# Side-chain swaps in a nanobody against Protein C-ets-1-like

The target, Protein C-ets-1-like: MTEALKASFASWEKEQIRLNIVKDPRQWSESNVAQWLCWAIREFSLEGVTLHQFYMRGKDICSMGKESFLARAPPFMGDILWEHLEILQKGK

The starting nanobody, numbered sequentially rather than by an antibody scheme: EVQLVESGGGLVQAGESLRLSCAASGSFSEIYFVGWYRQPPGKQREGVAAILAIAGEKYAESVKGRFAISKANAKNTVYLQMNSLRPEDTAVYYCKVHQFIRYYWGQGTQVTVSS

Predicted starting complex, target first:
């Protein structure tokens, strides 16, 4: 894991605390998912990703499966989101 | 700021190989995404291959086993080795890099595969 990625993960942890978002993404509200996406789009420069693509609860986004998740996002940009979501589901 | 220059495109016959290069100027440190996209004639730009710091190498299904992405950090260069080329691989190929909160596109290089 590069130093840039470590800094990005720390940035999310700070944002999460600031916005009082629970650690387990399966418990996120639609608003919490949107907040995570806004952060990720800025942090990783996710060209072509919009909030509309994942307007749903954390339970739903975590349970749709990788193939369905990736189909909702532009090429490769969804892989970045998916891997971060996987890391968050595992508690880091 | 990063500037990207692709090279290595050209006209080849089906079954042949090409190697594309994408040379970066400026700082190449803290790169967490490098990738190749292509735009076939009359179609939308599509992803081809990428190296993601978070997830490793990713390939479009249509190129798996034929194309290989690599990078040489010492040379600030990303490569796309394209083997067993087919006419449907004809496209303008673009490299893309994400660094910090910005992304950069190359100008594109034309690859034409005749039957």
């Amino acid at each position: 894991m590069t130093e840039a990625l470590k800094a990005s993960f720390a940035s999310w942890e700070k944002e999460q605390i600031r916005l009082n978002i629970v650690k387990d993404p399966r418990q996120w509200s639609e608003s919490n998912v949107a907040q995570w996406l806004c952060w990720a789009i800025r942090e990783f420069s996710l060209e072509g990703v919009t909030l509309h693509q994942f307007y749903m609860r954390g339970k739903d986004i975590c349970s749709m499966g990788k193939e369905s998740f990736l189909a909702r996002a532009p090429p490769f940009m969804g892989d970045i989101l998916w891997e971060h979501l996987e890391i968050l589901q595992k508690g880091k | 700021e990063v500037q990207l220059v692709e090279s290595g495109g050209g006209l080849v016959q089906a079954g042949e190989s090409l190697r594309l290069s994408c040379a970066a100027s400026g700082s190449f440190s803290e790169i967490y995404f490098v990738g190749w996209y292509r735009q076939p004639p009359g179609k939308q730009r599509e992803g081809v291959a990428a190296i993601l710091a978070i997830a490793g190498e990713k390939y479009a299904e249509s190129v798996k086993g034929r194309f290989a992405i690599s990078k040489a950090n010492a040379k600030n260069t990303v490569y796309l080795q394209m083997n067993s080329l087919r006419p449907e691989d004809t496209a303008v190929y673009y490299c893309k890099v994400h660094q910090f909160i910005r992304y950069y596109w190359g100008q594109g290089t034309q690859v034409t595969v005749s039957s």

None of these binders has been made or tested; all structures and binding effects are predictions.

## I54L

The model suggests that I54L leaves affinity lower than in the parent sequence, the best design so far. In CDR2, I54 lies against the target's L5, F9, I80, E83, H84 and I87. Leucine loses I80, H84 and I87, so its different branching probably suits this helical surface less well.

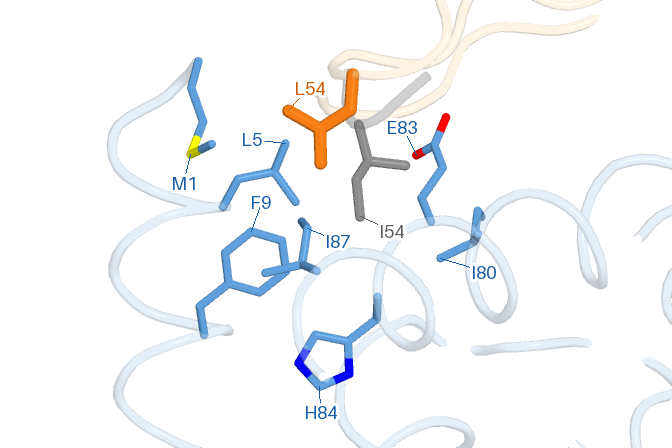
I54L beside target L5, I80, H84 and I87, with the old side chain gray, the new one orange and target residues blue. The close-ups each come from a single predicted structure, whose polar contacts are dashed; only those that persist from model to model count as bonds in the text.

## F33L and K58S

This mutant's predicted binding is judged far worse. In the parent, F33 of CDR1 meets the target's F76 and M77, while K58 of CDR2 lies along F76 and D79. The mutant cannot be placed reliably, so neither swap can be singled out.

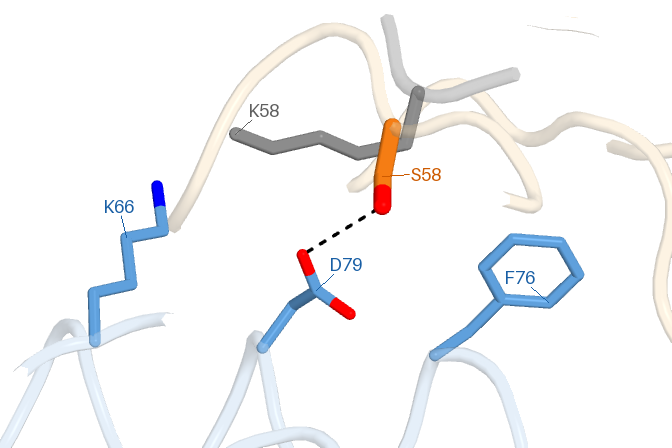
K58S with target K66, F76 and D79.

## A53W

With A53W in CDR2, predicted affinity increases. Alanine reaches only the target's L5, whereas tryptophan also touches F9, F44, I80, E83 and H84, and its backbone hydrogen-bonds to E83. The indole appears to fill a largely hydrophobic site, taking over L5 and F9 from the binder's I54. This mutant becomes the parent sequence.

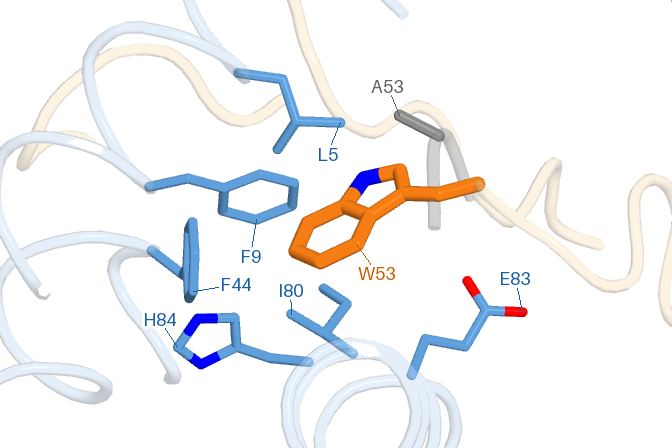
A53W among target L5, F9, F44 and I80, with the old binder laid onto the new pose.

## I54Q and Y103N

Together these swaps are predicted to hurt binding. Q54 keeps isoleucine's contacts with the target's E83 and I87 and adds a hydrogen bond to the E83 backbone. In CDR3, N103 stays against target S45 and E47, now hydrogen-bonding to both. Perhaps the new bonds do not repay the lost nonpolar surface.

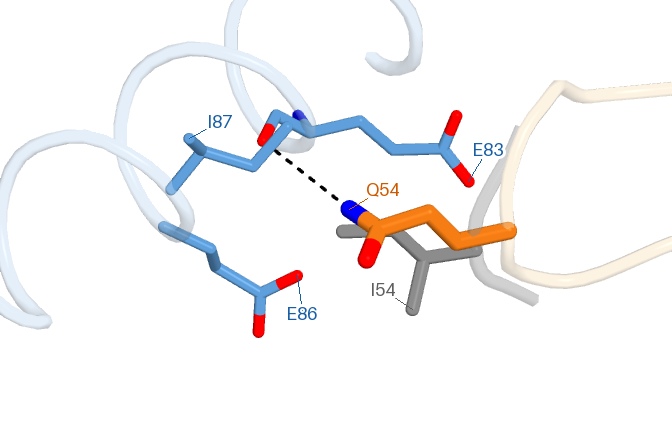
I54Q near target E83 and I87.

## K58R and F100Y

The model puts this mutant's affinity below the parent's. R58 keeps lysine's salt bridge to the target's D79 but brings its charge near K66, which may repel it. Y100 in CDR3 touches target E43 just as phenylalanine does. The binder's E30 also loses target A4, and the blame cannot be divided.

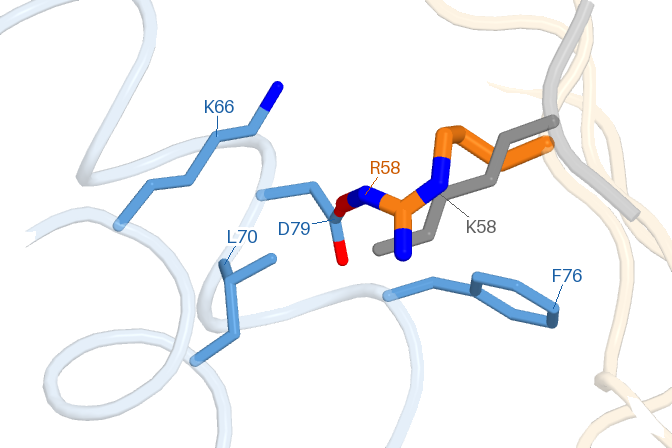
K58R with target K66, F76 and D79.

## K58R and R102K

Computed binding for this pair is far worse than the parent's. R58 again bridges to the target's D79 while approaching K66. In CDR3, K102 preserves arginine's backbone hydrogen bond to target S45. Charge repulsion at position 58 is one candidate, though contacts shift elsewhere too.

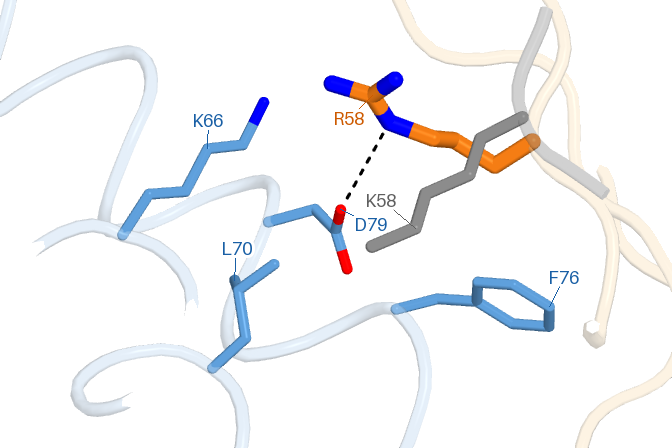
K58R beside target K66 and D79.

## G56R

With G56R in CDR2, predicted affinity decreases. Glycine makes no lasting contact, while arginine forms a salt bridge with the target's E83 but sits near K66. That like charge, along with the binder's E30 losing target A4, may outweigh the bridge in this parent.

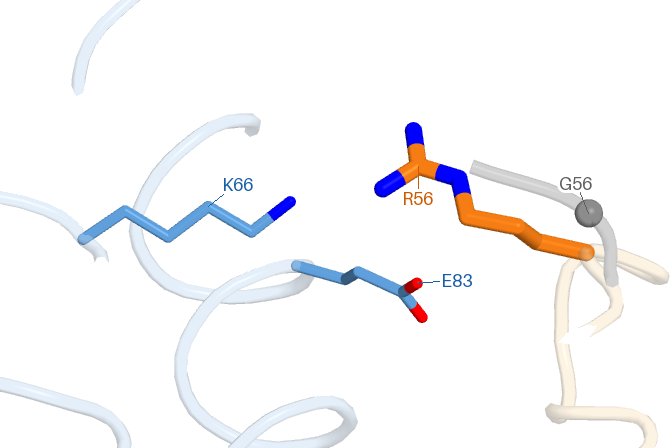
G56R with target K66 and E83.

## E30R and Y103L

These swaps are expected to hurt binding badly. E30 in CDR1 touches the target's T2 and A4 and hydrogen-bonds to the A4 backbone, whereas arginine only grazes A4. L103 still meets target S45 and E47, but without a ring or hydroxyl. Either swap could be responsible.

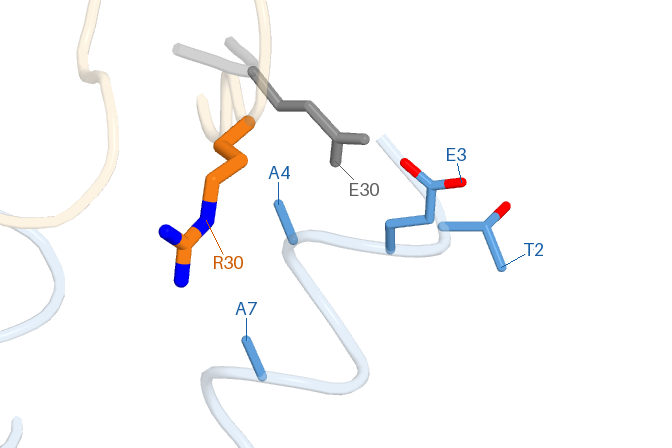
E30R near target T2, E3 and A4.

## L52H and K58H

The model suggests that this CDR2 pair leaves affinity far lower. In the parent, L52 rests against the target's D79 and E83, and K58 pairs with D79. Histidine, shorter and mostly neutral, is probably a poor substitute for that lysine, but the mutant has no dependable pose to check.

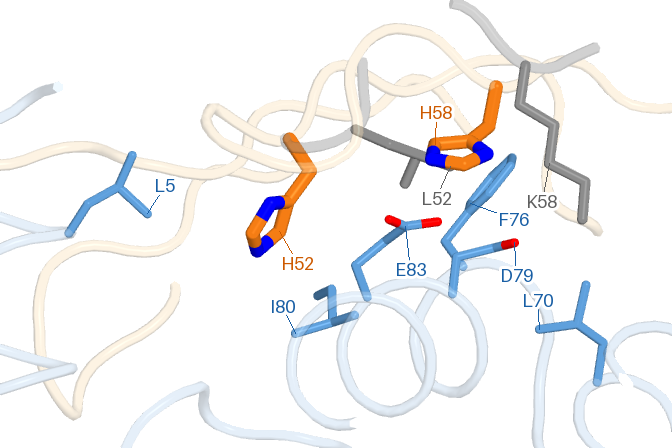
K58H and L52H with target F76, D79, I80 and E83.

## F33Y and K96I

This mutant's predicted binding is judged far worse. F33Y adds a hydroxyl where the ring meets the target's nonpolar F76, M77 and I80. K96I, in CDR3, removes the charge that pairs with target E47. Both are plausible costs, but the modelled complex is too uncertain to separate them.

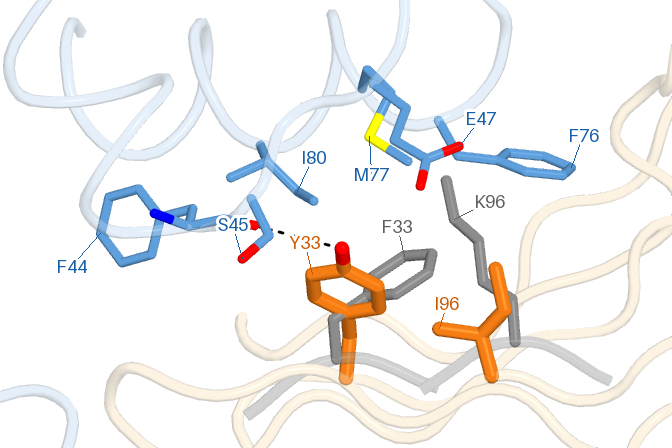
F33Y and K96I with target E47, F76, M77 and I80.

## K58R and Y103I

With these swaps, predicted affinity falls sharply. R58 again keeps the bridge to the target's D79 and comes close to K66. I103 touches target S45 and E47, as tyrosine does. Elsewhere, the binder's F33 loses target I80 and framework Y37 loses its hydrogen bond to the P75 backbone, hinting at a poorer overall fit.

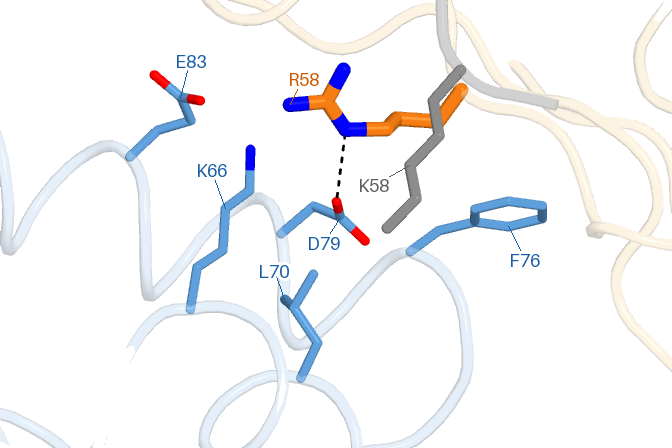
K58R near target K66, F76 and D79.

## F33I

F33I alone is predicted to hurt binding severely. Phenylalanine touches the target's F76, M77 and I80, whereas isoleucine holds no steady contact. The binder's Y32 also loses its hydrogen bond to the target's F44 backbone. Hydrophobicity alone seems insufficient here, and the ring's reach and shape probably matter.

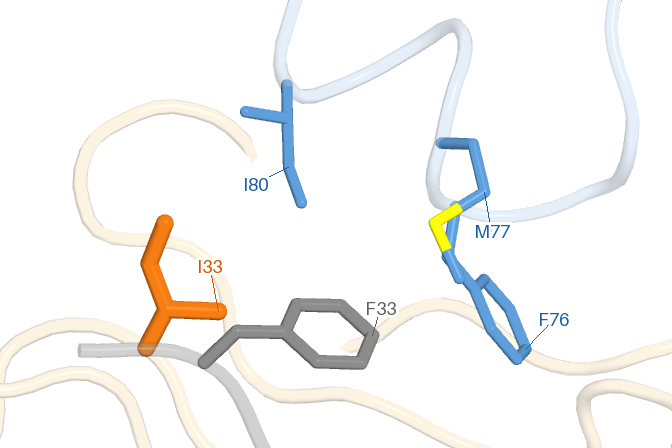
F33I with target F76, M77 and I80.

## R102K

The model suggests that R102K leaves affinity about where it is, and the parent sequence stays. Both residues hydrogen-bond to the target's S45 through their backbone, and both are positive. This points to K58R as the likelier cause of the loss when the two are combined.

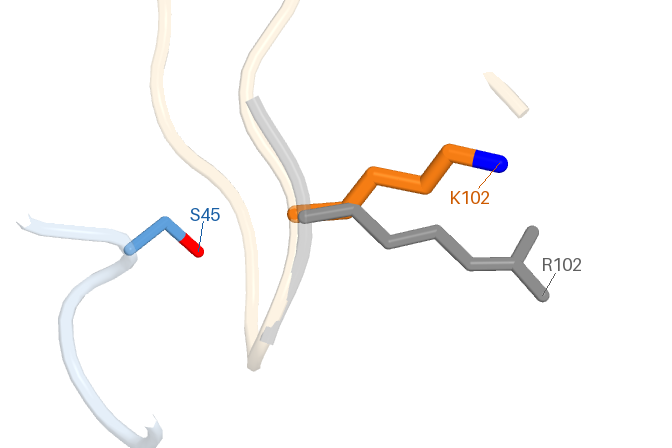
R102K beside target S45.

## E30H and H98N

This mutant's predicted binding is judged better, and it becomes the parent sequence. H30 still touches the target's A4 but gives up T2 and the hydrogen bond. In CDR3, N98 keeps histidine's bonds to the backbone of target F44 and S45. Nearby, the binder's Q99 and I101 gain backbone hydrogen bonds to target S45 and R42, respectively. The loop may sit more snugly, though neither swap can claim the credit alone.

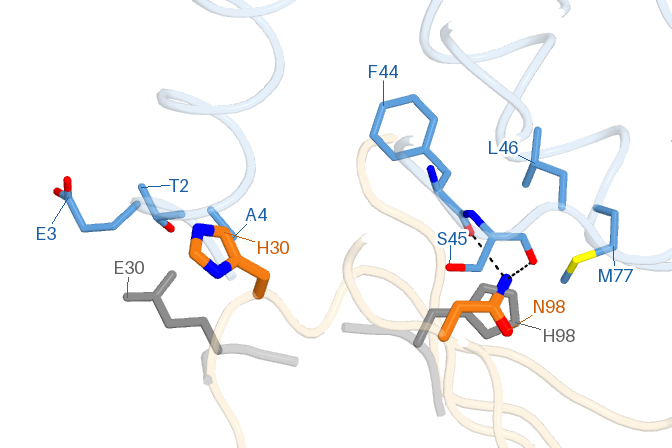
H98N and E30H with target A4, F44, S45 and M77.

## G56R and I101K

With this pair, predicted affinity increases, and both swaps carry forward. R56, unlike glycine, lies against the target's E83 and forms a salt bridge, this time without crowding K66, although the binder's K58 now approaches it. K101 in CDR3 keeps isoleucine's backbone bonds to target R42 and S45. Since G56R alone is unfavorable in an earlier parent, the gain may depend on I101K or on the new background.

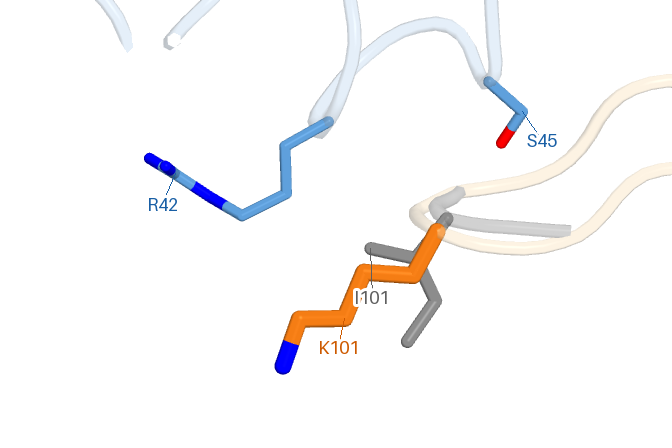
I101K with target R42 and S45.

## R102E and Y103H

These swaps are expected to hurt binding. E102 loses arginine's backbone bond to the target's S45 and hardly reaches it, perhaps because a negative charge is unwelcome near the acidic E43 and E47. H103 hydrogen-bonds to target S45 and E47, but the pair still falls short of the parent.

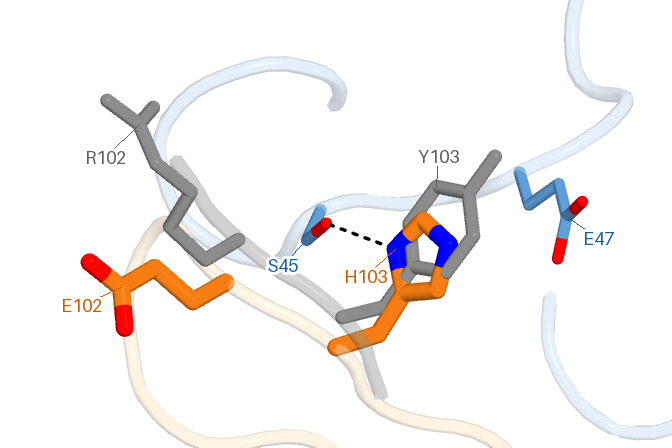
Y103H and R102E with target S45 and E47.

## Y103V

The model suggests that Y103V leaves affinity far lower. Tyrosine lies across the target's S45 and E47, while valine loses E47 and only brushes S45. Every other mutant replacing Y103 also fares worse, so the broad aromatic side chain is probably what this surface favors.

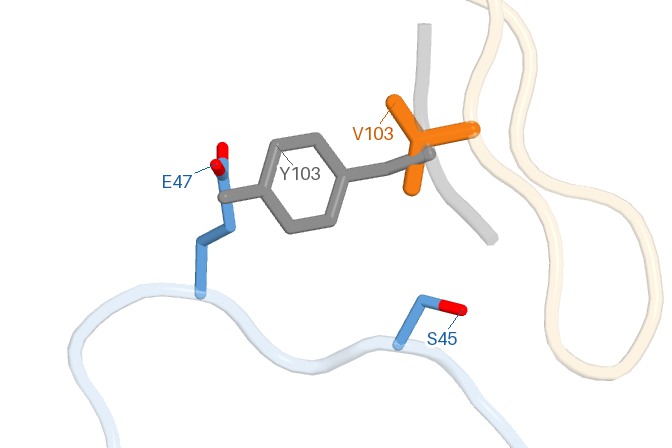
Y103V beside target S45 and E47.

## R102I

Computed binding for R102I is worse than the parent's. The backbone bond to the target's S45 survives, so the local contact does not explain it. Further away, the binder's W53 loses its hydrogen bond to target S8, and K58 its salt bridge to E83. With lysine tolerated and glutamate part of an unfavorable pair, positive charge may be what counts.

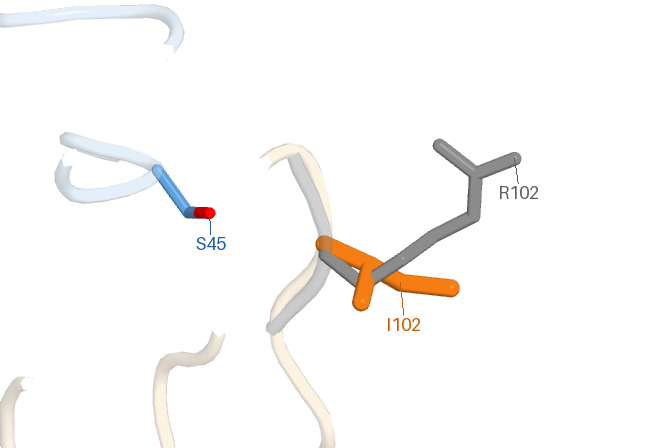
R102I beside target S45.

## The resulting design

The best design carries E30H, A53W, G56R, H98N and I101K. It is predicted to bind far better than the start, with a confidently modelled interface.

Its sequence: EVQLVESGGGLVQAGESLRLSCAASGSFSHIYFVGWYRQPPGKQREGVAAILWIAREKYAESVKGRFAISKANAKNTVYLQMNSLRPEDTAVYYCKVNQFKRYYWGQGTQVTVSS

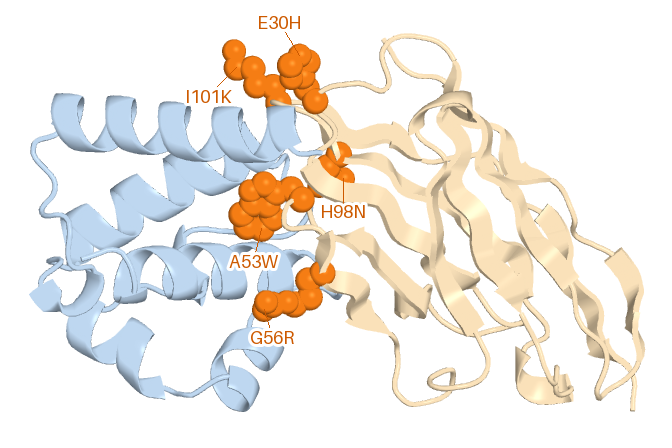
The whole final complex, with the target pale blue, the binder pale orange and side chains that differ from the start as orange spheres.

## What the target wants from a binder

The predictions favor aromatic side chains at key binder positions: W53 among the target's L5, F44 and I80, F33 against F76, M77 and I80, and Y103 across S45 and E47. Smaller residues do worse at each. Isoleucine is preferred to leucine at binder position 54, at least before W53 arrives.

Around these, the favored design sets positive charges against target acids, with K96 at E47 and K58 and R56 near D79 and E83. Its CDR3 follows the target's R42 to S45 through hydrogen bonds involving backbone atoms, with N98 bonding to F44 and S45, and position 102 prefers arginine or lysine. H30, N98, R56 and K101 have support only in pairs.

The predictions argue against aliphatic replacements for F33 or Y103 and against crowding the target's K66 with positive charge; every mutant replacing K58 fares worse, though always alongside another swap. An added hydrogen bond or salt bridge does not by itself ensure better predicted binding.